Substitutions in a minibinder against MraZ

The surface this binder covers runs across helices, strands and connecting loops, with charged side chains scattered among hydrophobic ones. It belongs to MraZ, a transcriptional regulator from Planctomycetota, and the sequence used may be just one domain of the protein. All complexes here are modelled, so structures and binding outcomes alike are computed rather than measured.

Target sequence: MLFLTGSADHNIDEKNRLAIPSKYRNRLEPDRDGKGFYLTIGLPKSCLRLYTEREFERQAAERRPHLLQPQASTVFNRNFFALAEFVEPDSQGRIVVPERLMRISELPREVVITGAGAFLEIRPRGGFDPEIKEFVEHYDEHYERALKAESGTRRQPDPETESG

Starting binder, 85 residues: SEEPEYGVLVVQPKSEEAFEAVKRIIEEEARRNGEEFYQLSRSAFRRADGGPRENPRGLARLSDRTYERVARRLRELGVKHVLRR

A model of the two together, with the target as the first chain:
Amino acid sequence: MLFLTGSADHNIDEKNRLAIPSKYRNRLEPDRDGKGFYLTIGLPKSCLRLYTEREFERQAAERRPHLLQPQASTVFNRNFFALAEFVEPDSQGRIVVPERLMRISELPREVVITGAGAFLEIRPRGGFDPEIKEFVEHYDEHYERALKAESGTRRQPDPETESG
Amino acid sequence: SEEPEYGVLVVQPKSEEAFEAVKRIIEEEARRNGEEFYQLSRSAFRRADGGPRENPRGLARLSDRTYERVARRLRELGVKHVLRR
């Protein structure tokens, strides 16, 4: 199973082209992963997510897709998939970020691409270092919050219990 | 237990016109079967270098019953497709 980690600073050029960092491209296998990718709205919407072709298809076929977590509705699913776009890298390993997704995300040209396990995330670069600094400074609080959310999800909690 | 079984239909229409035709077929067959959820994601028809894309993609989540009817119509149109589970 492909599991993506780390980060790489990159730029989106004036034609909305974004290179997939070689450290991620070098781990891809066409038979396992497909030759293209799906680009989706991320969380928060200021980010985009990039899934390999086969990973997106696999998650979309699941009865409870990881693409959508609890509280997903028919309206959410209809629109989320309608906005997801298939992109293929060119001979130089670049994809074109669709104009609609650029408008929705408002991504700057300076981005950071991070490995998020099953997908890559395309994030504004200017906010990345501050976010990491805050995370590290408050790591214990973040860890406890994550444990609480995981326990609630696994235990099938009260329907009104939120998970984050 | 009574939930329909789903798969992902992957289609390879060669033009915007074919893409819209596939979308219409999926919508018609899903409606005929009383199914409320299906989705055909968009495919870019250009590569990053501006040239035409050789293998555009459409993706929709369909029940087995809807898939069978859609697949027959896609074969009649000559649109390549596969069901993944």

At the start, the binder's V8, V10 and L59 rest against a target helix, while its R53, R57 and R84 form salt bridges with target E88, E53 and E57, respectively. Every substitution below is in the binder and is made on the baseline, meaning the best design so far.

1. With R47F in a loop and R84Q in the third strand, predicted binding is weaker. R47 has no consistent target contact in the baseline, whereas R84 pairs with target E57 and lies close to the similarly charged target R54. Glutamine would relieve that repulsion but give up the salt bridge. The variant has no reliable docked position, and the loss cannot be assigned to either substitution. Neither is kept.

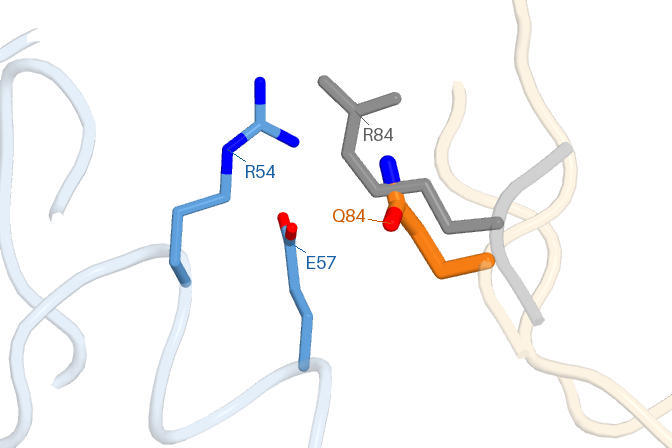
R84Q near target R54 and E57, with the old side chain in gray, the new one in orange and target residues in blue. Each close-up shows one of several predicted models, with close polar atoms joined by dashes; a bond that most other predictions lack is treated as absent in the text.

2. R53A, in a loop, makes predicted affinity much higher. Alanine gives up the arginine's salt bridge to target E88 but still touches that residue. The gains appear elsewhere: binder R42 and A44 form backbone-to-backbone hydrogen bonds with target A84 and F86, respectively, and R42 packs against target E85. Removing a long side chain plausibly lets the loop settle along the target strand, which may be worth more than an exposed charge pair. This design becomes the baseline.

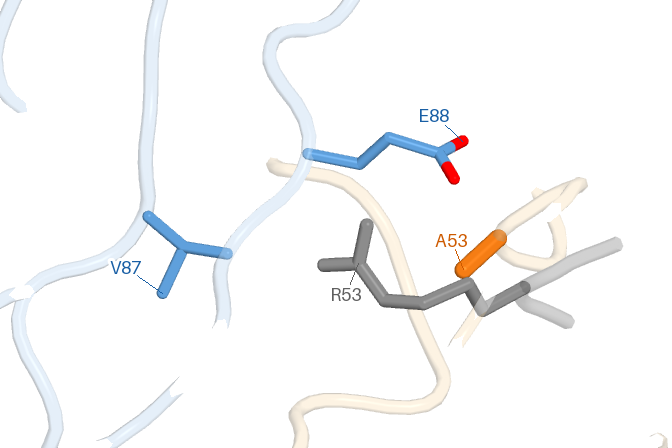
R53A beside target V87 and E88.

3. E3F, in the loop at the N-terminus, leaves predicted binding about the same. The glutamate has no lasting contact, while phenylalanine reaches target P65, a natural partner for an aromatic ring. Binder F37 gains target T74 as binder Y38 loses T74 and R78, and binder Q39 trades target A82 for N77 and F81. These gains and losses may simply cancel. The baseline stays.

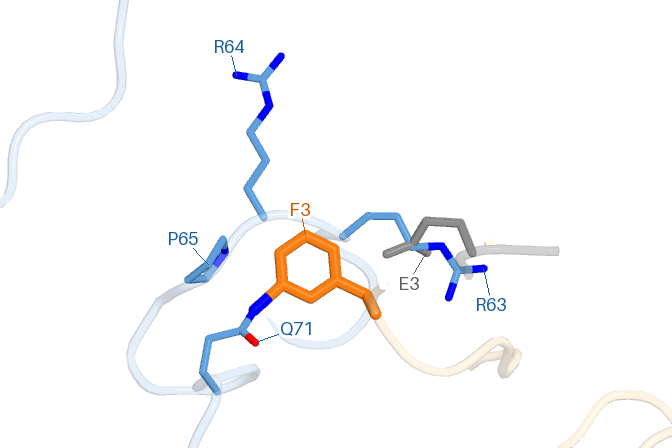
E3F near target R63, R64, P65 and Q71, with the old binder overlaid on the new pose.

4. The loop substitution R42F is predicted to diminish binding sharply. In the baseline, R42 hydrogen-bonds to the backbone of target A82, pairs its own backbone with target A84 and F86, and lies against target E85, despite the nearby positive charge of target R100. With phenylalanine, the model finds no convincing placement for the binder. A rigid, nonpolar ring probably suits this polar spot poorly, and it is not adopted.

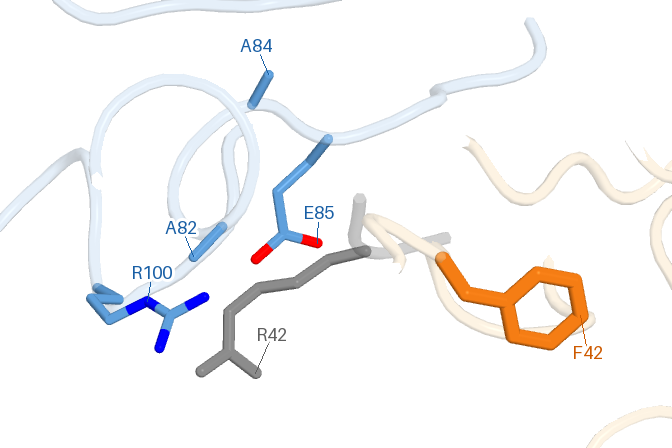
R42F among target A82, A84, E85 and R100.

5. With the loop substitution R47F alone, predicted affinity is far lower. In the current baseline, R47 lies against target E88 and D90, an acidic patch that complements arginine. Phenylalanine offers neither charge nor side-chain hydrogen bonds, which may explain why the binding pose becomes uncertain. The substitution could also have contributed to the loss in design 1, although that had a different baseline. R47 stays.

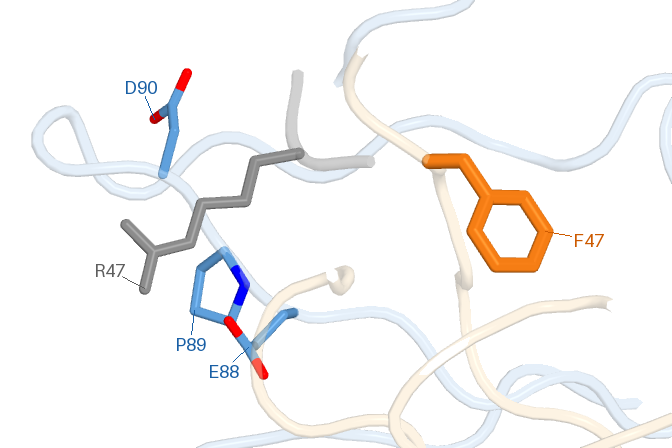
R47F near target E88, P89 and D90, with the variant overlaid on the earlier design's pose.

6. When the loop substitutions A44D and A48E are combined, the modelled interface deteriorates badly. Binder A44 pairs its backbone with target F86 and touches V87, while binder A48 nestles against target R17, D90, R94 and I95. The variant cannot be placed with confidence. Two arginines might seem to invite an acid, but larger, charged side chains may not fit these close contacts. Either substitution could be responsible, and both are dropped.

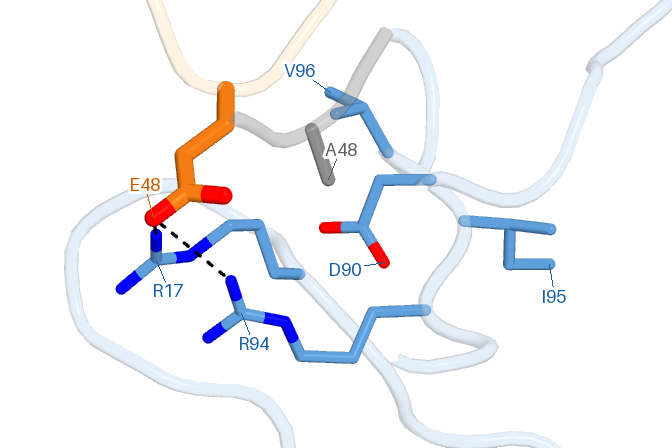
A48E among target R17, D90, R94, I95 and V96.

7. R42L, in the loop, makes predicted binding much weaker. Where arginine forms backbone hydrogen bonds with target A84 and F86, leucine only grazes them. Binder Y38 also loses target T74 and R78, and binder Q39 loses target A82. Since both leucine and phenylalanine fare poorly, the problem seems broader than ring shape: arginine's reach and polarity may help hold this stretch of backbone in place. The baseline is unchanged.

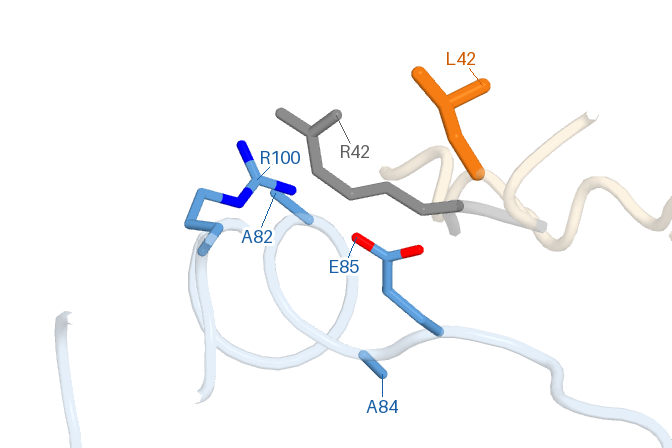
R42L near target A82, A84, E85 and R100.

8. R61W, in the second strand, is predicted to boost binding. The arginine's one notable contact is a hydrogen bond to the backbone of target A60. Tryptophan retains such a bond and adds packing against target R63, R64, P65, N77 and F81. Its broad ring system, which carries a hydrogen-bond donor, likely suits this partly hydrophobic, arginine-lined site better than another positive charge. Binder Y6 also engages target R64 and binder E36 pairs with target R78, though binder Y38 and R84 lose some packing. W61 joins A53 in the baseline.

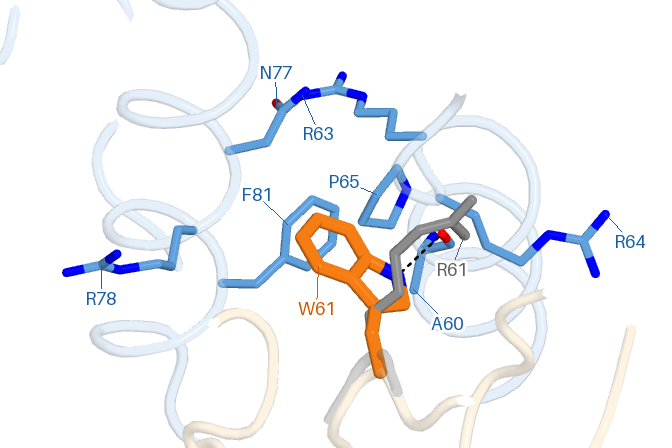
R61W surrounded by target A60, R63, R64, P65, N77, R78 and F81.

9. With W61F at the same strand position, predicted affinity is lower. Phenylalanine touches target A60 and F81, but lacks tryptophan's hydrogen bond to A60 and its reach to target R63, R64, P65 and N77. Binder Y6 also stops packing against target R64. Aromatic character alone appears insufficient, with the larger ring, its NH group or both making the difference. W61 is retained.

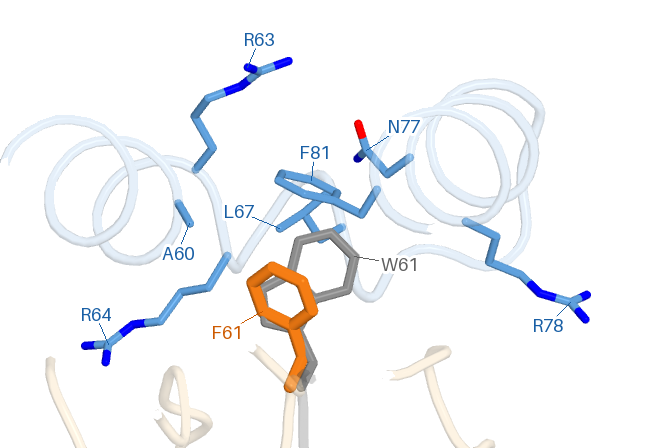
W61F near target A60, R63, R64, L67, N77, R78 and F81.

10. Predicted binding is essentially unchanged by E54K, a charge reversal in a loop. Both residues make a backbone hydrogen bond with target E88, and lysine adds no salt bridge. Binder N55 gains target K35, while binder Y6, E36 and R42 lose interactions with target R64, R78 and R100, respectively. A backbone-mediated contact would explain the indifference to charge. The baseline stands.

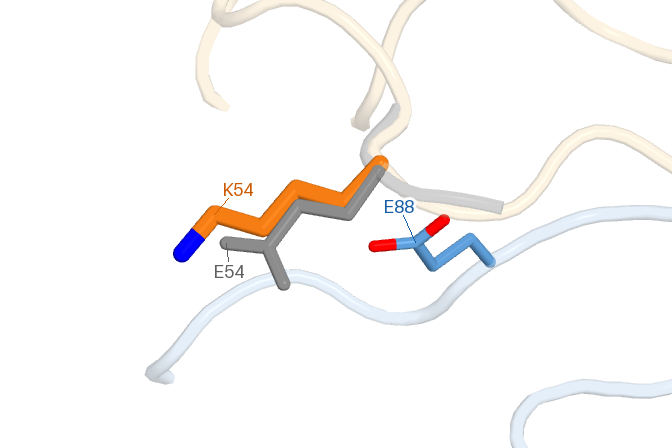
E54K beside target E88.

11. V8M in the first strand, together with A48L in a loop, gives far lower predicted affinity. Binder V8 sits against target A60 and A61, and binder A48 against target R17, D90, R94 and I95. The variant yields no dependable pose, perhaps because the larger side chains crowd these contacts. Both designs that enlarge A48 fare badly, but each carries a second substitution, so the case against bulk there is only suggestive. Neither change is carried forward.

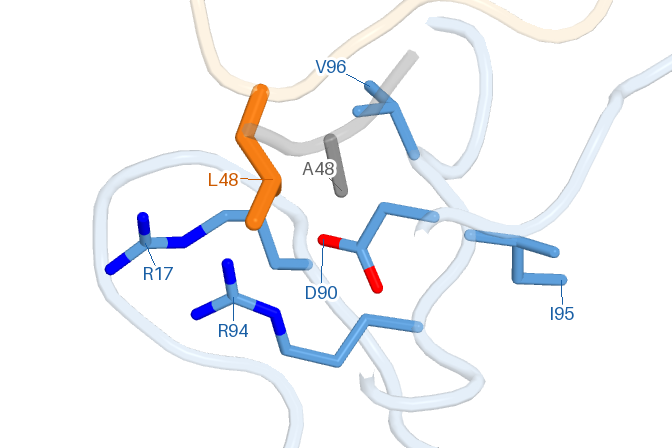
A48L near target R17, D90, R94, I95 and V96, with the variant overlaid on the earlier design's pose.

12. On the baseline containing W61, the loop substitution R42F makes the modelled interface deteriorate severely. Arginine pairs its backbone with target A84 and F86 and packs against target E85 and R100, whereas phenylalanine keeps no stable contact. Binder F37, A44 and A53 also let go of target R78, V87 and E88, respectively. That spread suggests R42 positions a whole segment of the binder, and it remains in place.

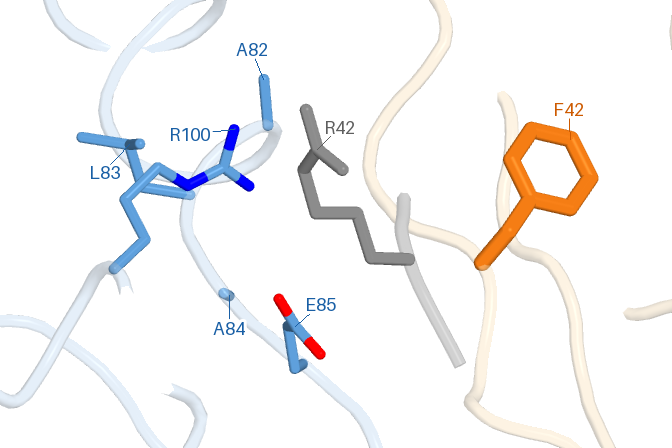
R42F near target A82, L83, A84, E85 and R100.

13. L59V, in the second strand, has little effect on predicted affinity. Leucine touches target Y38, F56 and E57, while the shorter valine keeps only F56. Elsewhere, binder Q39 picks up target R78. The hydrophobic contact with F56 may be enough here, or the new contact may offset the losses. The baseline keeps L59.

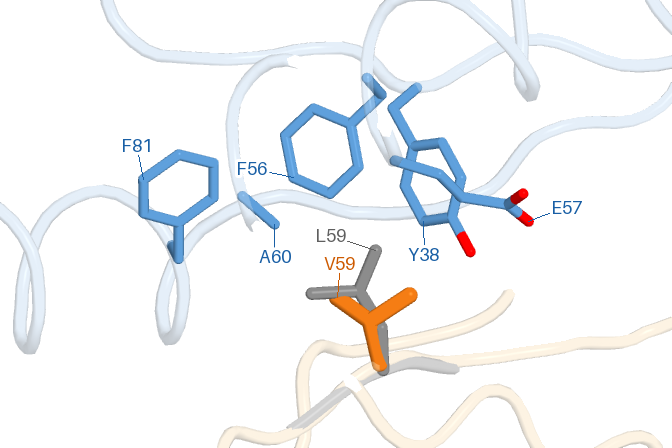
L59V near target Y38, F56, E57, A60 and F81.

14. Combining the loop substitutions E3F and E54K makes predicted binding stronger. In this baseline E3 touches target L67, and phenylalanine extends that contact across target P65, H66 and L67, a largely uncharged stretch suited to a ring. K54 keeps the backbone hydrogen bond to target E88, and binder N55 gains target K35. Binder Y6 loses packing on target R64, and binder R47 loses a salt bridge to target E88. E54K alone is neutral on this baseline, which points toward F3, but E3F alone was tested only before W61 arrived. F3 may therefore depend on W61, K54 or both. The pair enters the baseline.

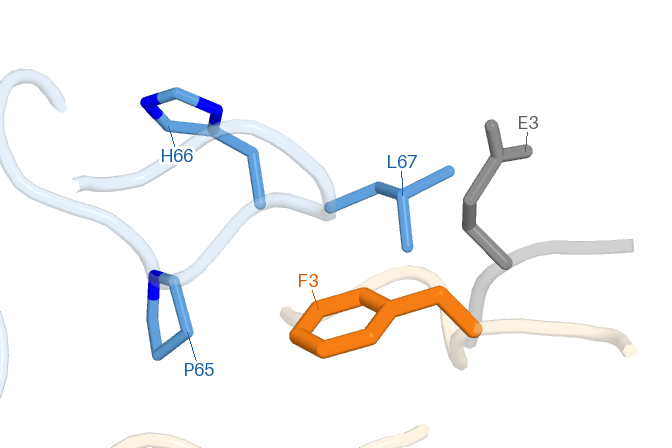
E3F against target P65, H66 and L67.

15. With D49R in a loop, predicted binding is much weaker. D49 touches target D90 and makes a backbone hydrogen bond with it, despite their shared negative charge. Arginine looks like the better partner, yet no trustworthy pose emerges. The contacts do not explain this, although aspartate may support the loop's shape, or arginine may be repelled by target R94. D49 stays.

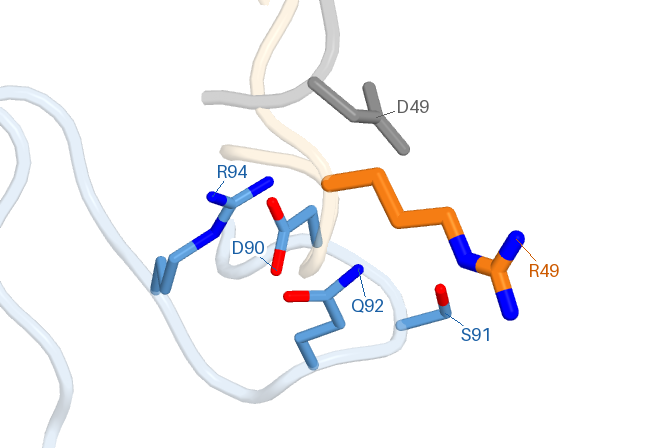
D49R near target D90, S91, Q92 and R94, with the variant overlaid on the earlier design's pose.

The best design overall is design 14, carrying E3F, R53A, E54K and R61W. Its interface is modelled with confidence, and its predicted binding is far stronger than that of the starting binder.

Final sequence: SEFPEYGVLVVQPKSEEAFEAVKRIIEEEARRNGEEFYQLSRSAFRRADGGPAKNPRGLAWLSDRTYERVARRLRELGVKHVLRR

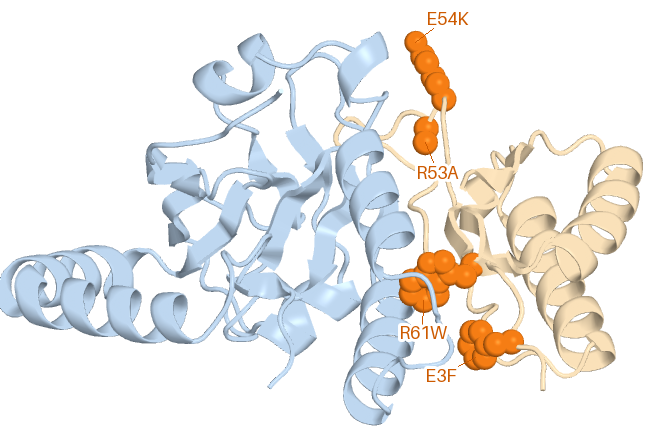
The whole final complex, with the target in pale blue, the binder in pale orange and side chains that differ from the start as orange spheres.

For this target, the predictions favor a binder that pairs its backbone with target A84 and F86. That means arginine at binder position 42, alanine retained at 44 and a small residue at 53, even at the cost of a salt bridge. Beside target E88 and D90, they favor arginine at 47 and aspartate at 49, and more tentatively alanine at 48. Position 54 accepts either charge.

Along the target helix and the loop after it, the predictions favor tryptophan at 61, reaching from target A60 to F81, and leucine or valine at 59 against target F56. In the final combination, phenylalanine at 3 covers target P65 to L67. Binder V8 and V10 and the salt bridges from R57 and R84 persist, though none is tested alone. The changes to avoid are hydrophobic replacements at 42, phenylalanine at 47 or 61, arginine at 49 and probably extra bulk at 48. In these models, a nearby like charge is not reason enough to replace a residue.